A binder for this site on the bacterial enamine deaminase RidA has to cover nonpolar side chains while accommodating the charged ones scattered among them, on a surface built almost entirely of loops. The binder here is a nanobody of 117 residues, numbered sequentially along its chain and not by an antibody scheme. All structures and changes in binding are computational predictions, not experimental observations.

Target sequence: MPKQFIRKFDASTYKHGARGIYSMAIRTRGDYVFLRGQTGFDLDGNFVGKGDPGAQAEQASRNIKQLMEEAGGSIKDVCKLTVYVTDVSYRPAVYRMIEKHFEGVHHCSTGVVVQGLALPELMVEIDAFAVIDR

Starting nanobody: QVQLVESGGGLVQAGGSLRLSCAASGIDLSGYILAWYRQDPGKQRALVARISNKRNTSYDDSVKGRFTISRDNAKNTVHLQMNSLKPEDTAVYYCNALNLDELVSYWGQGTQVTVSS

Co-folded model of the target and the binder:
């Protein structure tokens, strides 16, 4: 079943603030893919982006893309992201990278500021849920 | 029950050396990313050295060339060799073990290192 995007935001409607890459809901059916939260650690255990929340978000996004491909899908199958940052000031750089790497996905999103992640140098963690249409 | 126990801290004069050890029980460190952190009063713990399960290492710039992290998977330990110690190296040092698959980490209780001038 193709994704049904409910209240889909379009970037062309919100030229200020770079909004419109999201949907308020997605109705779909298929194979469920649950991803462990992704960070600035690449899938081989190397840490990328010390002191740089944008670089950590970019690495987390690349991890999600690779895991989706290994699961037999693509980044377009992502339905939901939950984005954790350890400081509100990190959000602009983090969301610029998400917008870059998830262009055209129109996923649902939750953003939260938390007191900390598994290690003190971790500034960003991105949790993802996907459904592959098969 | 997982436990990490640091040892080897203490008082040393500037220019001296210490070897910190961290022994684990309740987990097998061989699959973990291991690290030493330091904490100054009122500050967040800061990474000093990290060693991956494939033995790739990284160091904070302030300690490169002076400190060496190593792991002994057979003895279930991680070590920090601290050479050419300076007064600014004075801190509480913690070992950390990160399970990359779960993004869950364990901490020891810390060991004090004090470097006198």
């Amino acid at each position: 079943m193709p994704k049904q995007f409910i209240r889909k935001f379009d970037a062309s409607t919100y030229k200020h603030g770079a909004r419109g890459i999201y949907s308020m809901a997605i109705r779909t059916r298929g194979d469920y893919v649950f991803l462990r939260g992704q960070t600035g650690f690449d899938l081989d255990g190397n840490f990328v982006g010390k002191g740089d929340p944008g670089a950590q978000a970019e690495q987390a996004s690349r991890n999600i893309k690779q895991l989706m491909e290994e699961a037999g899908g693509s980044i377009k199958d992502v339905c939901k992201l939950t984005v954790y940052v350890t400081d509100v000031s990190y959000r602009p750089a983090v969301y610029r990278m998400i917008e870059k790497h998830f262009e055209g996905v129109h996923h649902c999103s939750t953003g939260v500021v938390v007191q900390g992640l598994a290690l003190p140098e971790l500034m960003v963690e991105i949790d993802a849920f996907a459904v592959i249409d098969r | 029950q997982v436990q990490l126990v640091e040892s080897g801290g203490g008082l040393v004069q500037a220019g001296g050396s210490l070897r910190l050890s961290c022994a684990a029980s309740g987990i097998d460190l061989s699959g973990y990313i291991l690290a030493w952190y330091r904490q100054d009063p009122g500050k967040q713990r800061a990474l000093v050295a990290r060693i991956s399960n494939k033995r790739n290492t990284s160091y904070d710039d302030s300690v490169k060339g002076r400190f060496t992290i190593s792991r002994d998977n057979a003895k279930n330990t991680v070590h920090l060799q601290m050479n050419s110690l300076k007064p600014e190296d004075t801190a509480v040092y913690y070992c950390n073990a990160l399970n990359l698959d779960e993004l869950v980490s364990y901490w020891g209780q810390g060991t004090q290192v004090t470097v006198s001038s």

In the starting model, binder residues Ile33, Arg50, Leu98 and Leu100 surround target Phe41. The nanobody framework adds Tyr37, against target Leu119, Pro120 and Glu121; Gln44 and Trp107, against target Pro120; and Asp60, paired with target Lys50. Each round alters the baseline, the best design so far, and the residues changed are always the binder's.

Round 1 makes R50T/L100D. Arg50 in CDR2 lies against target Phe41 and forms a salt bridge with target Glu121, while Leu100 in CDR3 touches the same ring and makes a backbone hydrogen bond to target Arg36. The pair is predicted to be strongly deleterious. No reliable complex emerges, perhaps because both changes remove cover from the ring.

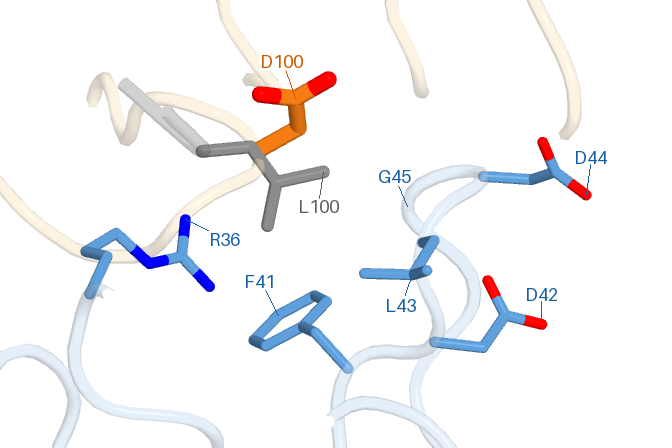
L100D laid onto the baseline pose near target Arg36 and Phe41, with the old side chain gray, the new one orange and target residues blue. These views use one predicted model apiece and draw its polar contacts as dashes; only those that persist from model to model count as bonds in the text.

In round 2, D101G/L103M replaces Asp101, whose backbone hydrogen-bonds to target Arg36, and Leu103, which rests on target Arg36 and Thr39. The predicted effect is neutral, and the baseline stays. Gly101 only grazes the arginine, while methionine, also nonpolar, keeps both of the leucine's contacts.

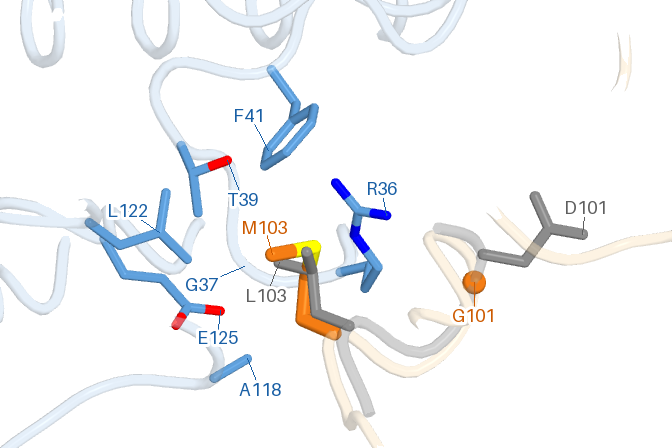
D101G/L103M near target Arg36 and Thr39.

Round 3, I33T/L103F, alters Leu103 again along with Ile33 in CDR1, which contacts target Phe41 and Gly45. This is computed to be highly unfavorable, and the binder's placement becomes uncertain. Threonine may be too small and polar, or phenylalanine too bulky.

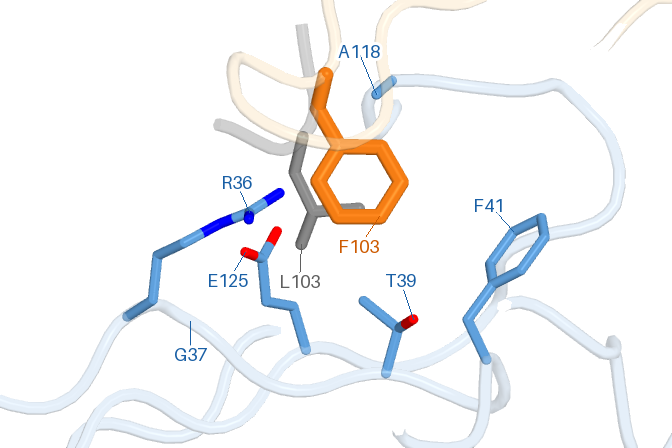
L103F near target Arg36 and Thr39.

N96S/L100P, in round 4, exchanges Asn96, in faint contact with target Leu119, and Leu100 beside target Phe41. A large deleterious effect is predicted, with no dependable pose. Proline may constrain CDR3 and give up the leucine's reach, though the serine could contribute.

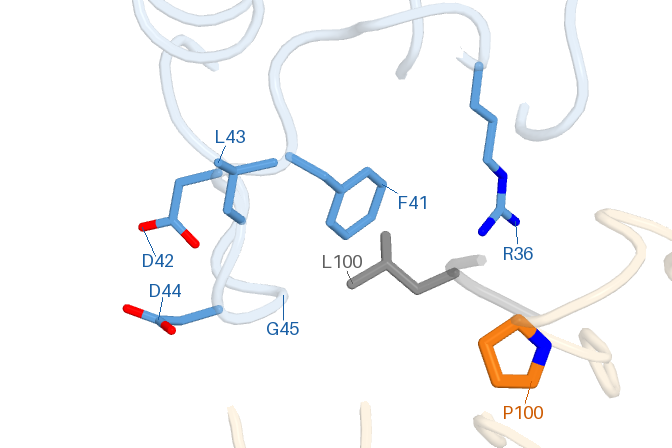
L100P near target Arg36 and Phe41.

Round 5 tries R50N/L98I, changing the partner of target Glu121 and the CDR3 leucine that touches target Phe41 and Leu119. The computed result is very unfavorable. No convincing complex forms, plausibly because asparagine lacks arginine's length and charge.

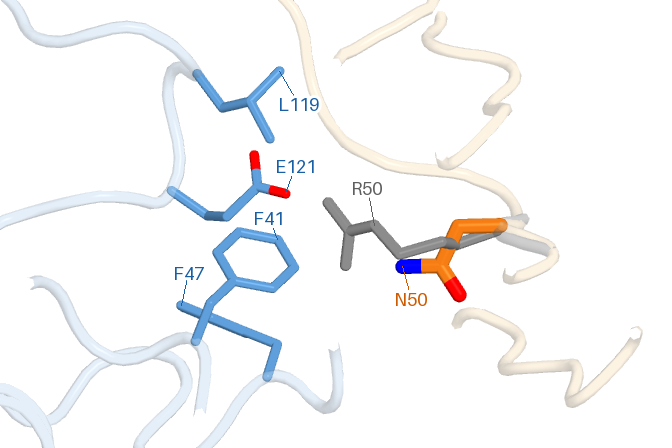
R50N laid onto the baseline pose near target Phe41 and Glu121.

In round 6, L98Y/E102W puts aromatic rings in place of Leu98 and of Glu102, which just brushes target Arg36. The combination is predicted to be deleterious. Tyr98 keeps target Phe41 and Leu119 and adds Ala118, whereas Trp102 remains marginal. Binder Lys54 gains a salt bridge to target Asp44, but binder Ser105 loses its hydrogen bond to the target Ala118 backbone. These mixed shifts do not clearly explain the decline.

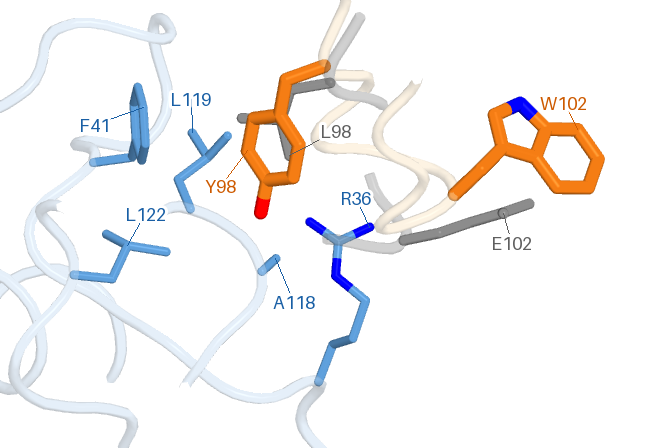
L98Y/E102W near target Arg36, Phe41, Ala118 and Leu119.

Round 7, R50F/L98F, places phenylalanine at two positions flanking target Phe41. It is computed to be strongly unfavorable, leaving no trustworthy pose. Losing the salt bridge to target Glu121 is one possible cause, and crowding is another.

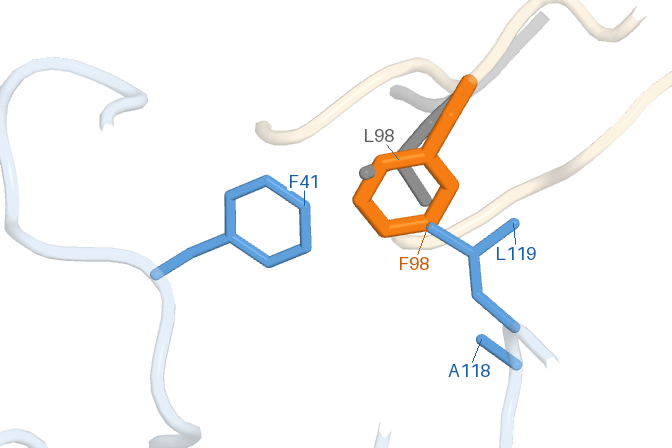
L98F near target Phe41, Ala118 and Leu119.

Round 8 combines R50F/L103E, removing that salt bridge and the leucine on target Arg36 and Thr39. The prediction is again severely deleterious, with the binding mode unresolved. Any attraction between Glu103 and the target arginine is apparently insufficient.

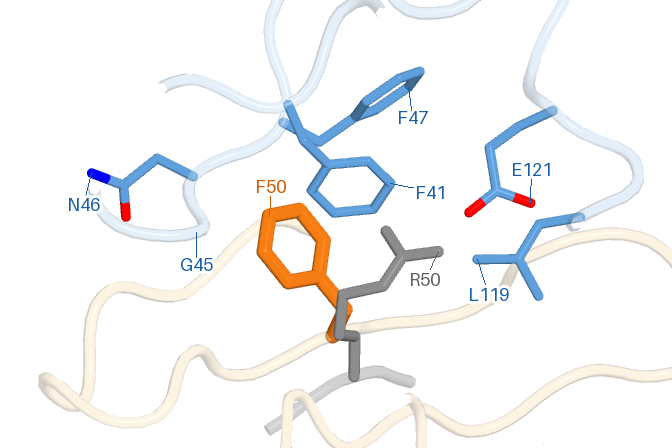
R50F near target Phe41 and Glu121.

R50I/D101L, in round 9, makes two charged residues aliphatic; they previously engaged target Phe41 and Glu121, and target Arg36, respectively. The pair is computed to be highly unfavorable and has no credible pose. Isoleucine could touch a ring but cannot pair with a carboxylate.

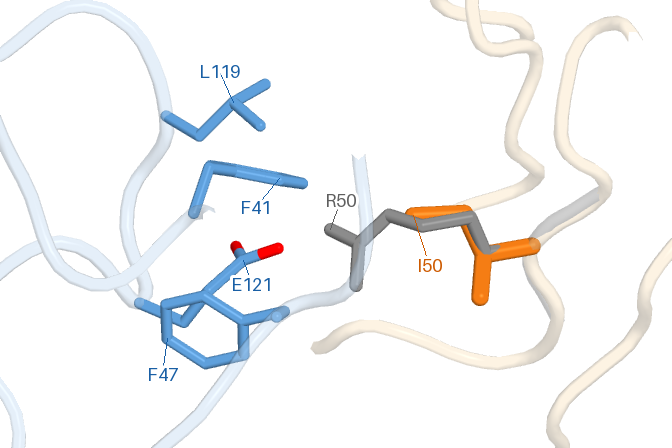
R50I laid onto the baseline pose near target Phe41 and Glu121.

Round 10 applies L98F/L103M to the leucines on target Phe41 and Leu119, and on target Arg36 and Thr39. This is predicted to be beneficial and becomes the baseline. Phe98 retains both partners, and Met103 keeps Arg36 while trading Thr39 for Ala118. The larger ring may fill the nonpolar patch better, although neither change is tested alone. Its success here points toward R50F as the liability in round 7.

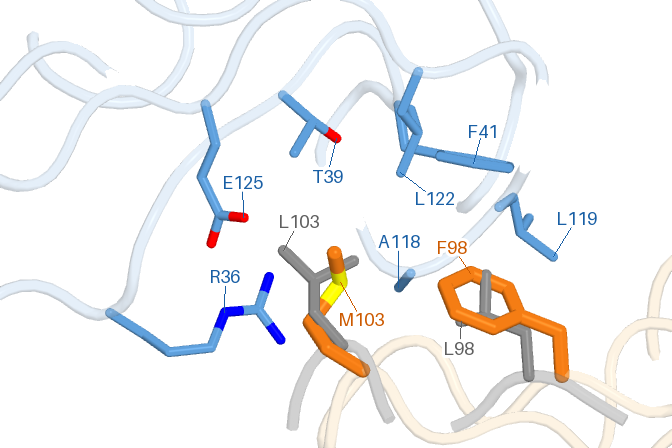
L98F/L103M near target Arg36, Phe41, Ala118 and Leu119.

In round 11, R50L/S105E removes the salt bridge to target Glu121 and the CDR3 serine's hydrogen bond to the target Ala118 backbone. A strongly unfavorable result is computed, without a reliable pose. Like every earlier replacement of Arg50, leucine offers the target glutamate no countercharge, which probably matters.

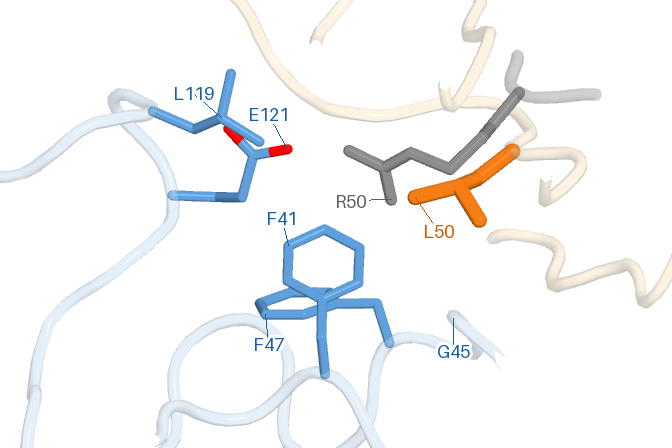
R50L near target Phe41 and Glu121.

Round 12, L100Y/S105R, enlarges the residues beside target Phe41 and Ala118. It is predicted to be highly deleterious. The complex is poorly defined, and either side chain may be too large for its place.

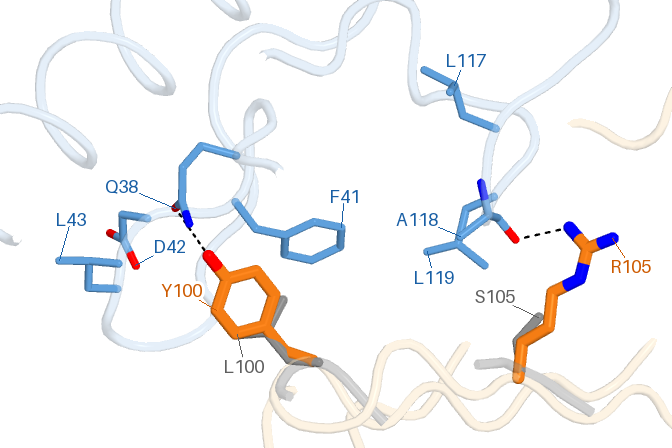
L100Y/S105R near target Phe41, Ala118 and Leu119.

Round 13 introduces S52N/S105A. Ser52 in CDR2 has no stable target contact, and Ser105 bonds to the target Ala118 backbone. The pair is computed to be favorable and is carried forward. Asn52 hydrogen-bonds to target Asn46, binder Lys54 pairs with target Asp44, and Ala105 lightly touches target Ala118 and Leu119. The new polar contacts from CDR2 may outweigh the lost serine bond.

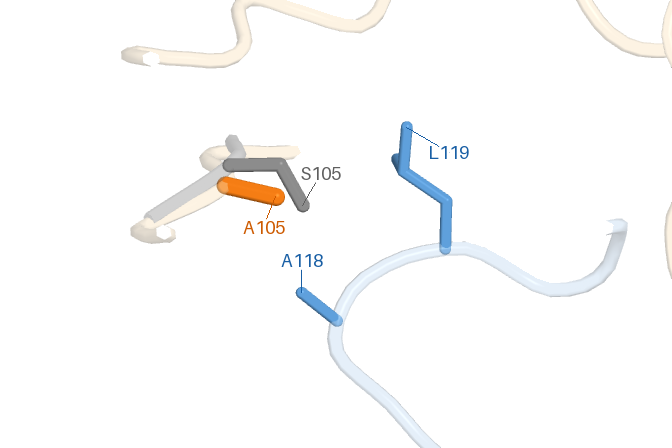
S105A beside target Ala118 and Leu119.

Y32L/E102S, in round 14, changes Tyr32 in CDR1, which has no persistent target contact, and Glu102, at the fringe of target Arg36. The predicted effect is beneficial, and both changes join the baseline. Neither new residue steadily touches the target, and binder Asp101 loses its backbone bond to target Arg36, so the contacts do not account for the gain.

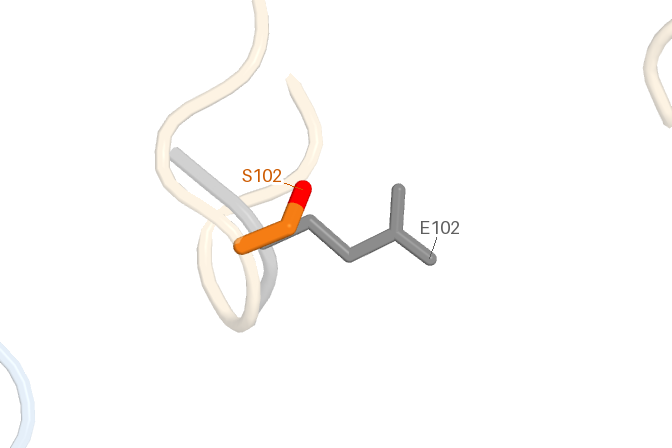
E102S, with no target residue close enough to draw.

Round 15 makes F98M/L100D. Phe98 now spans target Phe41, Ala118 and Leu119, and Leu100 still meets target Phe41 and Arg36. The result is computed to be very unfavorable. Met98 loses Ala118, which binder Met103 picks up. Asp100 keeps the backbone bond and adds a salt bridge to Arg36 but leaves Phe41, suggesting that an ion pair does not repay the lost nonpolar packing.

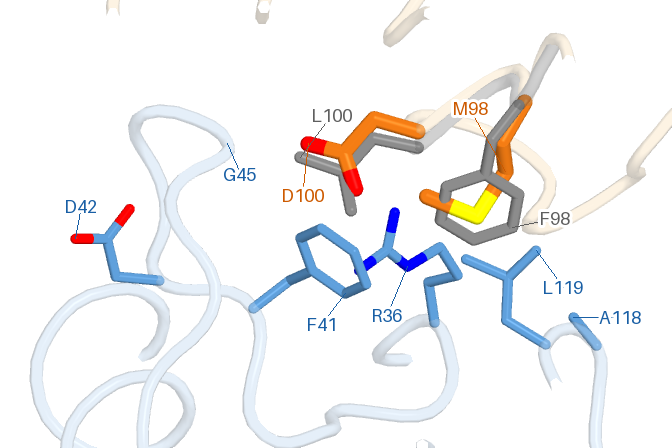
F98M/L100D near target Arg36, Phe41, Ala118 and Leu119.

In round 16, K54R/L100P replaces the lysine paired with target Asp44 and the same leucine. This is predicted to be strongly deleterious. Arg54 preserves the salt bridge and adds packing on Asp44, while binder Asp101 and Met103 regain target Arg36 and Ala118, respectively. Pro100 keeps the backbone bond but loses target Phe41, the likeliest cause given round 15.

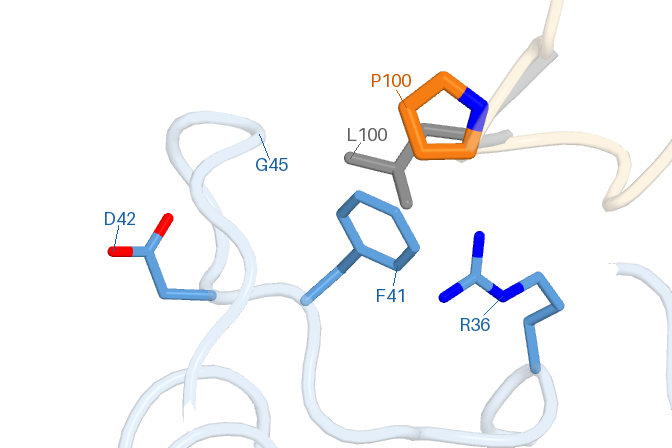
L100P near target Arg36 and Phe41.

Round 17, N96K/A105V, enlarges two residues that lightly touch target Leu119, the alanine also grazing target Ala118. The computed effect is highly unfavorable, and no reliable pose remains. There may be little room for a charged chain or a branched one here.

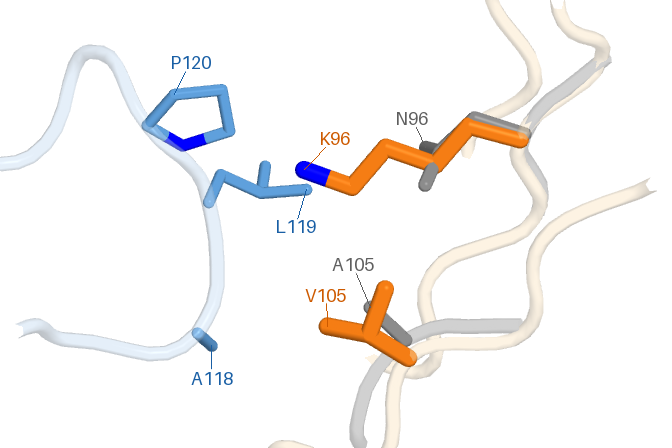
N96K/A105V laid onto the baseline pose near target Ala118, Leu119 and Pro120.

The best design is that of round 14, carrying Y32L/S52N/L98F/E102S/L103M/S105A. It is predicted to bind far better than the starting nanobody, through a confidently modelled interface.

Final nanobody: QVQLVESGGGLVQAGGSLRLSCAASGIDLSGLILAWYRQDPGKQRALVARINNKRNTSYDDSVKGRFTISRDNAKNTVHLQMNSLKPEDTAVYYCNAFNLDSMVAYWGQGTQVTVSS

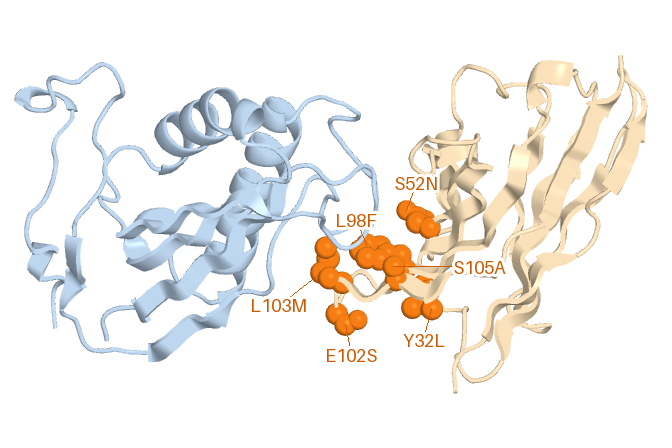
The final complex, with the target pale blue, the binder pale orange and the side chains that differ from the start as orange spheres.

The predictions favor a binder that encloses target Phe41 with Ile33, Arg50, Phe98 and Leu100, and that pairs Arg50 with target Glu121. Every variant replacing Arg50 or Leu100 fares far worse, although each also carries a second change. Around this center, the favored design has a flexible nonpolar Met103 on target Arg36, a small residue at binder position 105, and polar CDR2 partners for target Asn46 and Asp44 in Asn52 and Lys54. Framework Tyr37, Trp107 and Asp60, never varied, continue to hold target Pro120, Glu121 and Lys50. The predictions argue against removing the positive charge at binder position 50, trading packing on target Phe41 for a salt bridge, and crowding the edge formed by target Ala118 and Leu119 with larger residues at binder positions 96 and 105.